# A minibinder for a cyanobacterial surface-adhesin protein E-like domain

The binder covers a patch of strands and loops on a surface-adhesin protein E-like domain-containing protein from Cyanobacteriota, along with the end of a helix and the tail beyond it. All structures and binding outcomes here come from calculation, not experiment.

Target: MTATRKALYGFLVFFALTLSACAQTTSTPEASGEWIPVGETKDKNIISIDTGKYSKKDKTATVWVRVDYTTQSKPTVNAIQFYGKFDCDRETYQIERKMQLGLQGETLHDEIIKMESQKPPSDSTEGVVLERVCFENKAGNRF

Starting binder: MKPPEIVRATFEIRNEDDDAIAGVASIVVDGEPYPFFFIADPDDDLAEQFADDIVEFLAENLGRRADVLEREETDDRVELLVRVQ

Predicted complex (target, then binder):
């Protein structure tokens, strides 16, 4: 009797530990929420970066980016956030995690992304951010 | 024509890595706050880079001339005293 219950309990504990390990596979840092605007999209949406989670090492910058929709919003999406890795030498980017936020700031979607490095168009969100975090050391241009 | 205005500009370091010292900068001019992201080269004088950037901001964005009167640097921030003309 006791051996059967111990085995079942041990299996459930082991299974619970493996589920926790799978949940901890997300490696990107959480955003700090210290958003500073750095530009606009062509559609006048506000592009911000998280200054509390900016890092630049070995010519590679990593940062959380937020885009707030300022024109006609989507029915349920108010903003997106993504964690980007920007290669300042190659002028390329990768997105590693992307979130969609609802009208009240609730997370609607949260996805880990695997993608190839890409060169962004200069007027894209990623192009604006790459320029700001790799090459511009100016206080000006508050947009 | 305007009398000189003496203001403070601050840079609060958020991150210090091999390729950048970065964080939040601000200055208040005519009662209006201007917060912004600032990145400095870790191999150059931090306070000099910030001072140059503040003078450039005032000239390009506000049309004001400026002199940096004093600068003070601690482990996690730079403060400037700036005369704005």
């Amino acid at each position: 009797m006791t051996a059967t219950r111990k085995a079942l309990y041990g299996f459930l504990v082991f299974f619970a530990l493996t589920l926790s390990a799978c949940a901890q596979t997300t490696s990107t840092p959480e955003a700090s929420g210290e958003w500073i605007p750095v530009g606009e999209t062509k559609d006048k949406n506000i592009i911000s970066i998280d200054t509390g989670k900016y890092s630049k090492k070995d010519k590679t910058a990593t940062v959380w980016v937020r885009v707030d929709y300022t024109t006609q919003s989507k029915p349920t999406v108010n903003a997106i956030q993504f964690y980007g890795k920007f290669d300042c030498d190659r002028e390329t980017y990768q997105i590693e995690r992307k979130m969609q936020l609802g009208l009240q700031g609730e997370t609607l979607h949260d996805e880990i992304i695997k993608m190839e490095s890409q060169k962004p168009p200069s007027d894209s969100t990623e192009g604006v951010v790459l320029e700001r975090v790799c090459f511009e050391n100016k206080a000006g241009n508050r947009f | 024509m305007k009398p000189p205005e003496i203001v403070r500009a601050t840079f609060e370091i958020r991150n210090e890595d091999d390729d950048a010292i970065a964080g939040v900068a601000s200055i208040v001019v005519d009662g209006e706050p201007y917060p912004f992201f600032f990145i400095a080269d870790p191999d150059d004088d931090l306070a000099e880079q910030f001072a140059d950037d503040i003078v450039e901001f005032l000239a390009e964005n506000l049309g004001r001339r400026a002199d940096v009167l004093e600068r003070e640097e601690t482990d996690d921030r730079v403060e400037l005293l700036v005369r704005v003309q």

The 85-residue binder meets this surface with three strands, a loop and its first helix. Each round mutates the best design so far, called the reference, and is compared with it. Mutations always refer to the binder.

## Round 1: F36V/F37L

In the binder's third strand, F36 rests against target R142, while F37 lies on target I49, T51 and Y54 and hydrogen-bonds to R132 through backbone. The variant underperforms heavily in silico, with no reliable binding mode. Losing two adjacent rings probably leaves too little surface for packing.

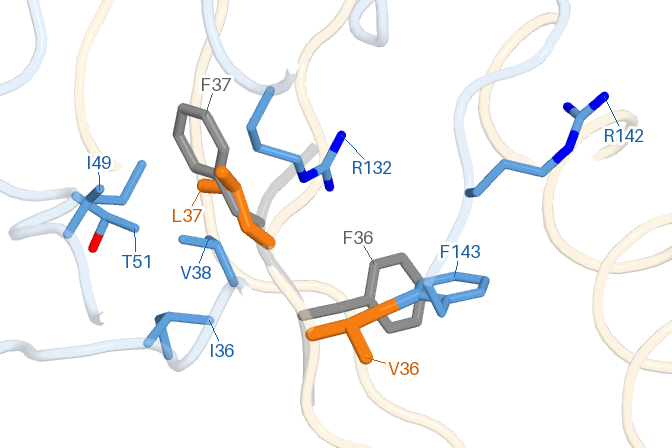
F36V/F37L near target I49, T51, R132 and R142, with old side chains gray, new ones orange and target residues blue. The close-ups each come from a single predicted structure, whose polar contacts are dashed; only those that persist from model to model count as bonds in the text.

## Round 2: R14D/N15D/A22T/F38M

Binder R14 forms a salt bridge with target E34 and touches T51. Binder N15 and A22 flank target Y54, and F38 grazes target N137. In silico, the set underperforms by a wide margin and cannot be placed with confidence. An aspartate facing E34 plausibly turns attraction into repulsion, though any of the four mutations could contribute.

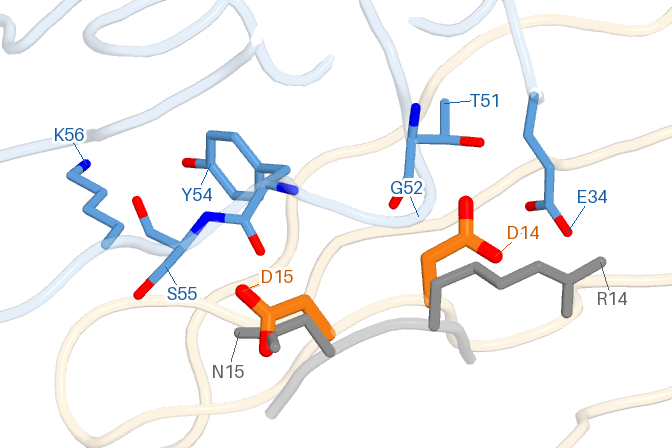
R14D and N15D, overlaid on the reference pose near target E34, T51 and Y54.

## Round 3: N15S/D19T/F37Y/E56L

Binder N15 and F37 both touch target Y54. Binder D19 meets target K56 and hydrogen-bonds to the backbone of D58 and K59, while binder E56 has no lasting partner. This combination badly underperforms in silico, and its pose is uncertain. Removing an acid beside lysines or pushing a hydroxyl into a largely nonpolar site could be responsible.

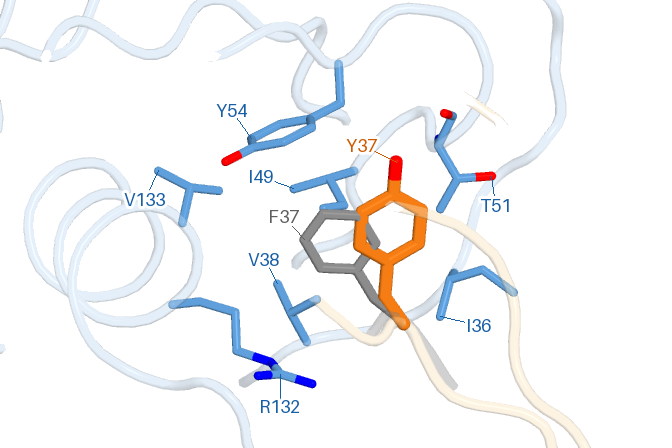
F37Y, overlaid on the reference pose near target I49, T51 and Y54.

## Round 4: N15L/I39W

Binder N15 sits against target Y54, and binder I39 against target V133. The pair underperforms in silico, yielding no dependable complex. Tryptophan may be too bulky beside V133, or leucine too nonpolar for position 15.

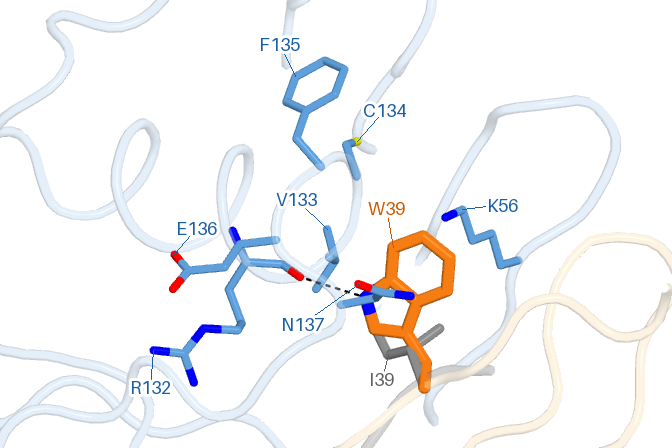
I39W near target V133, F135 and E136.

## Round 5: F37L/E56D

Binder F37 covers target I49, T51 and Y54, whereas binder E56 makes no consistent contact. In silico the variant underperforms, and its placement is unresolved. The lost ring is the likelier cause, since it occupied the interface.

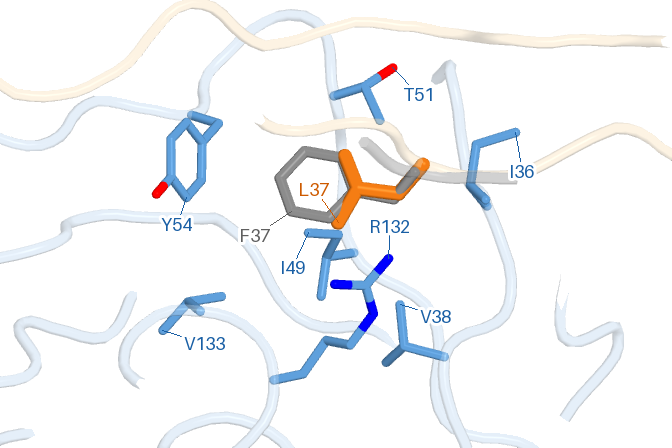
F37L near target I49, T51 and Y54.

## Round 6: E60K

E60, on the binder's first helix, has no regular contact with the target. Reversing its charge gives a design that outperforms the reference in silico and replaces it. K60 reaches target G140, and binder F37 gains a backbone hydrogen bond to target N137. The tail's backbone carbonyls may suit a lysine, or simply removing the acid may help.

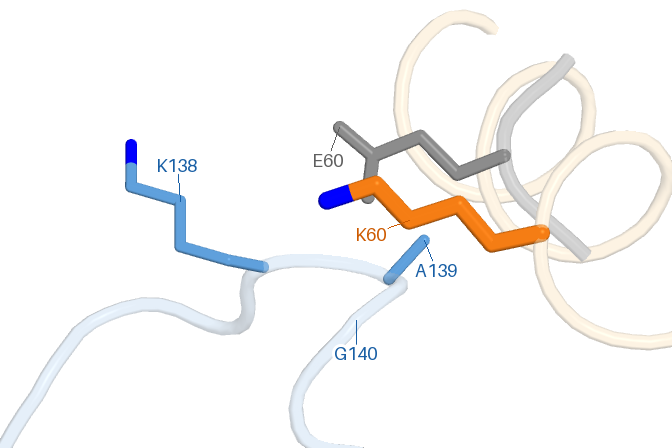
E60K near target K138, A139 and G140.

## Round 7: F38V

In the new reference, binder F38 leans on target N137. Valine underperforms in silico. It no longer keeps hold of the target, and binder N15 and F57 lose interactions with target Y54 and R142, respectively. The larger side chain probably helps seat the whole interface.

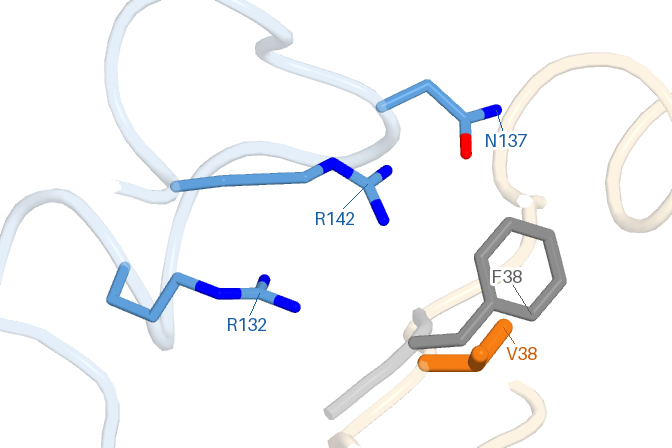
F38V near target R132, N137 and R142.

## Round 8: D19R

Binder D19 touches target K56 and hydrogen-bonds to the backbone of D58 and K59. The mutant underperforms severely in silico, with no trustworthy pose. Arginine cannot accept hydrogen bonds as aspartate does, and it likely repels this lysine-rich stretch.

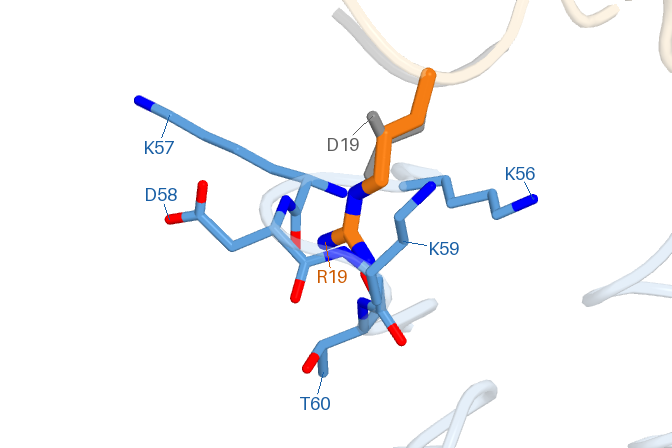
D19R, overlaid on the reference pose near target K56, D58 and K59.

## Round 9: F37Y/F38I/D41W/E56R

Binder F37 contacts target I49, T51, Y54 and V133, and binder F38 touches target N137. Binder D41 lies near the like-charged target E136, and binder E56 meets target A139. Together the mutations underperform sharply in silico, leaving the binding mode undefined. Altering both rings may outweigh any relief of repulsion at E136.

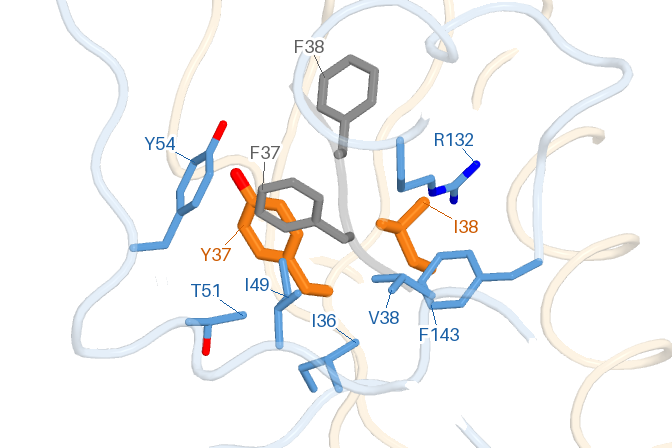
F37Y and F38I near target I49, T51, Y54 and R132.

## Round 10: V24P

V24, in the binder's second strand, nestles against target E34, I36 and T51. Here the variant underperforms in silico. Proline keeps only T51, and binder F37 loses its hydrogen bond to target N137. Lacking an amide hydrogen, proline probably distorts the strand as well as thinning the packing.

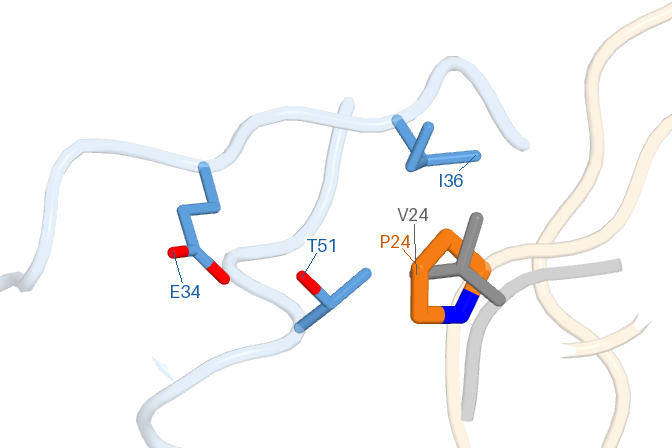
V24P near target E34, I36 and T51.

## Round 11: E16K

E16, in the binder's first strand, has no persistent target partner. Lysine performs about level with it in silico and is not kept. K16 finds no partner either, which may explain why its charge matters little, although binder N15 and F37 each lose an interaction.

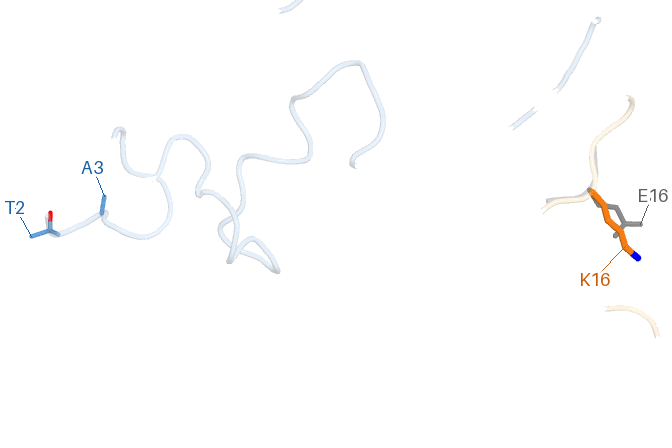
E16K with target T2 and A3.

## Round 12: D53V/A59K

On the binder's helix, D53 forms a salt bridge with target R142, and A59 does not engage the target. The double mutant outperforms in silico and becomes the reference. V53 only brushes target N137 and G140, and binder K59 remains unengaged. However, binder N61 gains a hydrogen bond to the target G140 backbone, and binder D19 a salt bridge with target K56. The interface may settle more favorably, but neither mutation can be credited alone.

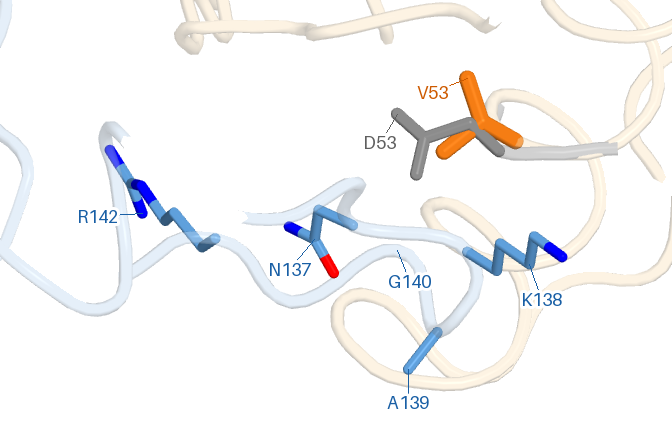
D53V near target N137, K138, G140 and R142.

## Round 13: F37L

Binder F37, spanning target I49, T51 and Y54, now changes by itself. The result underperforms greatly in silico. Leucine contacts target V38, I49 and R132 but leaves T51 and Y54, and binder D19 loses its salt bridge with target K56. Hydrophobicity alone seems insufficient, as the site apparently favors a broad, flat ring.

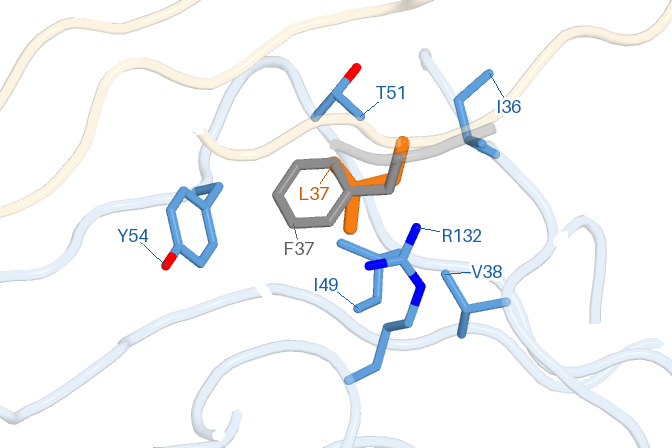
F37L near target V38, I49, T51, Y54 and R132.

## Round 14: F36Y/N61D

Binder F36 skims target I36 and R142, and binder N61 hydrogen-bonds to the backbone of target G140 and R142. This design underperforms the reference in silico. Y36 settles against target N137 and R142, and D61 forms a salt bridge with R142, but binder positions 60 and 61 lose their hydrogen bonds to the tail's backbone. Those bonds may be worth more than the new charge pair.

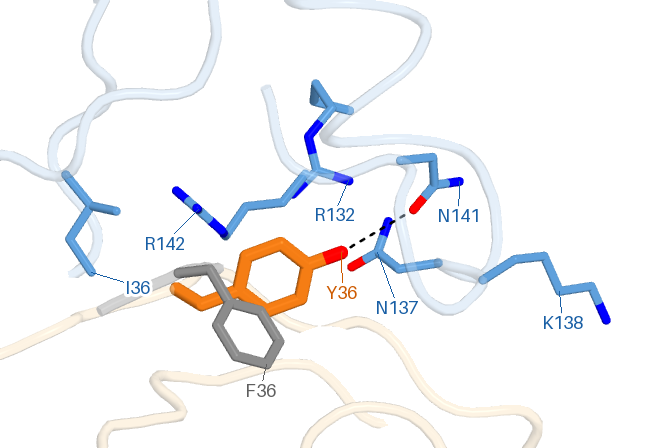
F36Y near target I36, N137 and R142.

## Round 15: E56D/K60S

Binder E56 lightly touches target K138, A139 and G140, while binder K60 lies against A139 and hydrogen-bonds to its backbone. The variant roughly matches the reference in silico and is set aside. S60 loses contact, but D56 meets target A139 and binder D17 gains a salt bridge with target K56. Gains may offset losses, and lysine at 60 appears replaceable in this setting.

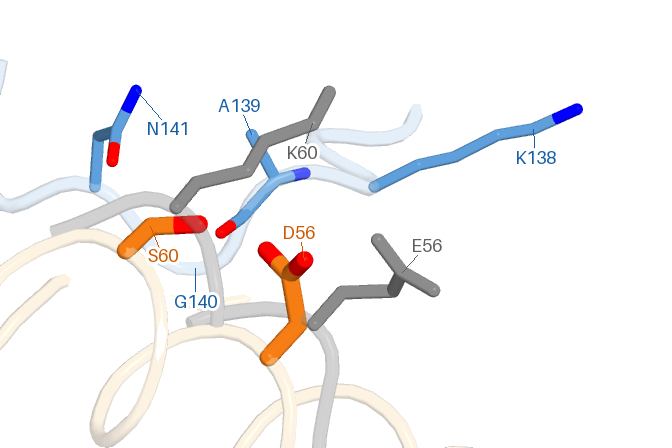
E56D and K60S near target K138, A139 and G140.

## Round 16: R14K

Binder R14 pairs with target E34 and touches T51. Lysine outperforms arginine in silico and is carried forward. K14 keeps the salt bridge but gives up T51, while binder N15 gains contact with target K56 and binder D17 forms a salt bridge with it. The slimmer cation may let the strand sit better.

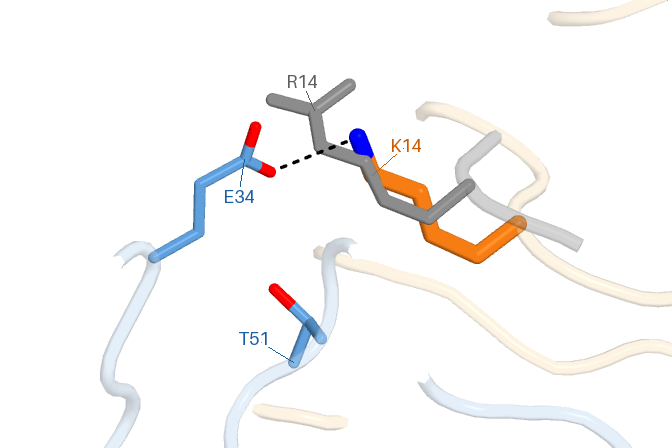
R14K near target E34 and T51.

## Round 17: D19P/A22L/I39L/Q49H

Binder D19 makes salt bridges with target K56 and K59, and A22 abuts target Y54. Binder I39 lies along target V133, F135 and E136, with a backbone hydrogen bond to N137, and Q49 grazes target K138. The set underperforms drastically in silico, and no convincing pose emerges. Losing the acid at 19 is a likely cause, and leucine at 22 may crowd Y54.

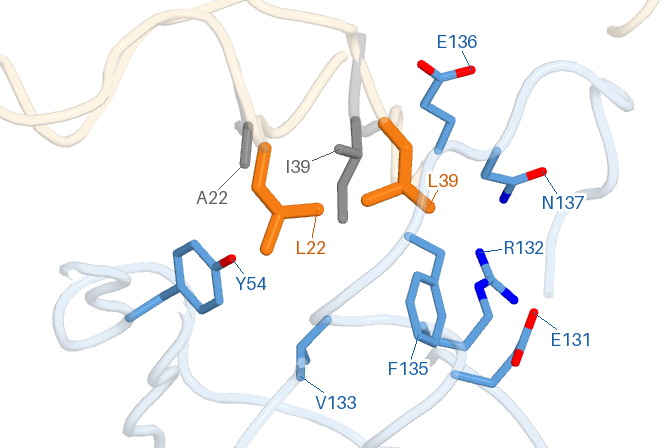
A22L and I39L, overlaid on the reference pose near target Y54, V133, F135 and E136.

## Round 18: N15S/A20S/E48A/F57Y

Binder N15 touches target Y54, S55 and K56, hydrogen-bonding to the K56 backbone. Binder F57 rests on target G140 and R142, while A20 and E48 have no stable partners. In silico this variant outperforms the reference and takes its place. S15 retains Y54 and the hydrogen bond, S20 just reaches target K56, and A48 stays clear. Y57 keeps the old ring's contacts, and binder N61 adds packing with target R142. These modest shifts do not reveal which mutation helps.

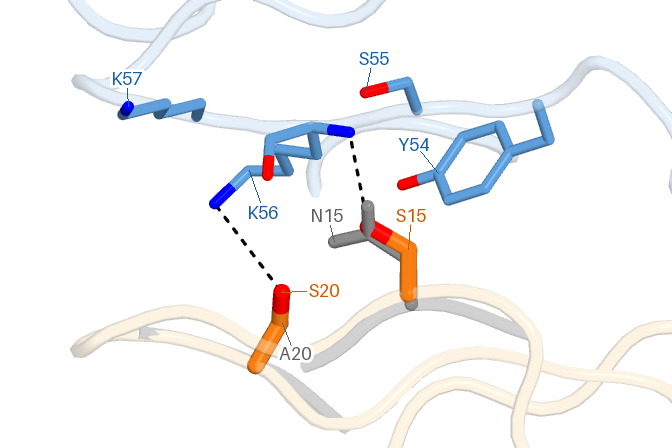
N15S and A20S near target Y54, S55 and K56.

## Round 19: F36K

Binder F36 makes only glancing contact with target I36 and R142. Lysine underperforms by a large margin in silico. It still skims I36 but leaves R142, and binder Q49, V53 and K60 lose interactions with target K138 and A139. Repulsion from R142, or lost support for the binder's helix, could explain this.

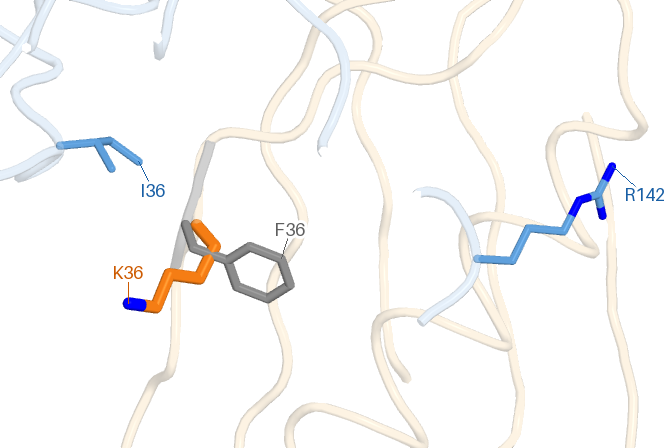
F36K near target I36 and R142.

## The resulting design

The best design comes from round 18 and carries R14K/N15S/A20S/E48A/D53V/F57Y/A59K/E60K. It far outperforms the start in silico, and its interface is predicted with confidence.

Final binder: MKPPEIVRATFEIKSEDDDSIAGVASIVVDGEPYPFFFIADPDDDLAAQFADVIVEYLKKNLGRRADVLEREETDDRVELLVRVQ

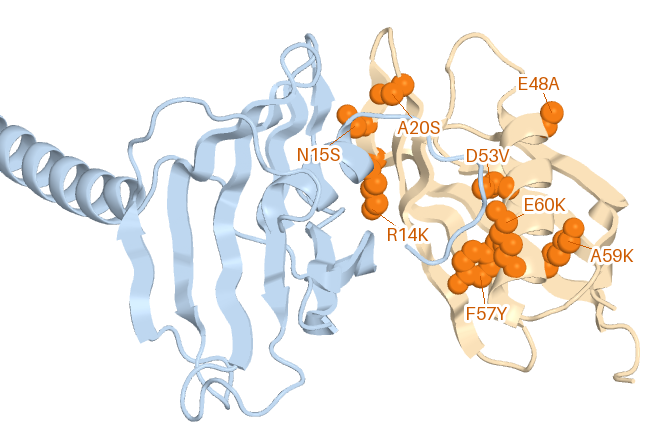
The final complex, with the target pale blue, the binder pale orange and side chains that differ from the start as orange spheres.

## What this target wants

At the center, the predictions favor phenylalanine at binder position 37, across target I49, T51 and Y54. Around it they favor keeping binder A22 by target Y54, V24 on target I36 and T51, and I39 along target V133 to E136, though 22 and 39 were changed only in combinations. Binder F36 and F38 are worth retaining despite their sparse contacts.

At the edges, the predictions favor complementary charge: lysine at binder 14 for target E34, and aspartates at 17 and 19 for target K56 and K59. A small polar residue at binder 15 can hydrogen-bond to the target K56 backbone. Along the target's tail, the favored helix offers V53 to K138, an aromatic ring at 57 to G140 and R142, and hydrogen bonds from K60 and N61 to the backbone, although K60 appears less essential.

The predictions argue against leucine at binder 37, valine at 38, proline at 24, and positive charge at 19 or 36. A salt bridge with target R142 is not in itself a sign of stronger predicted binding.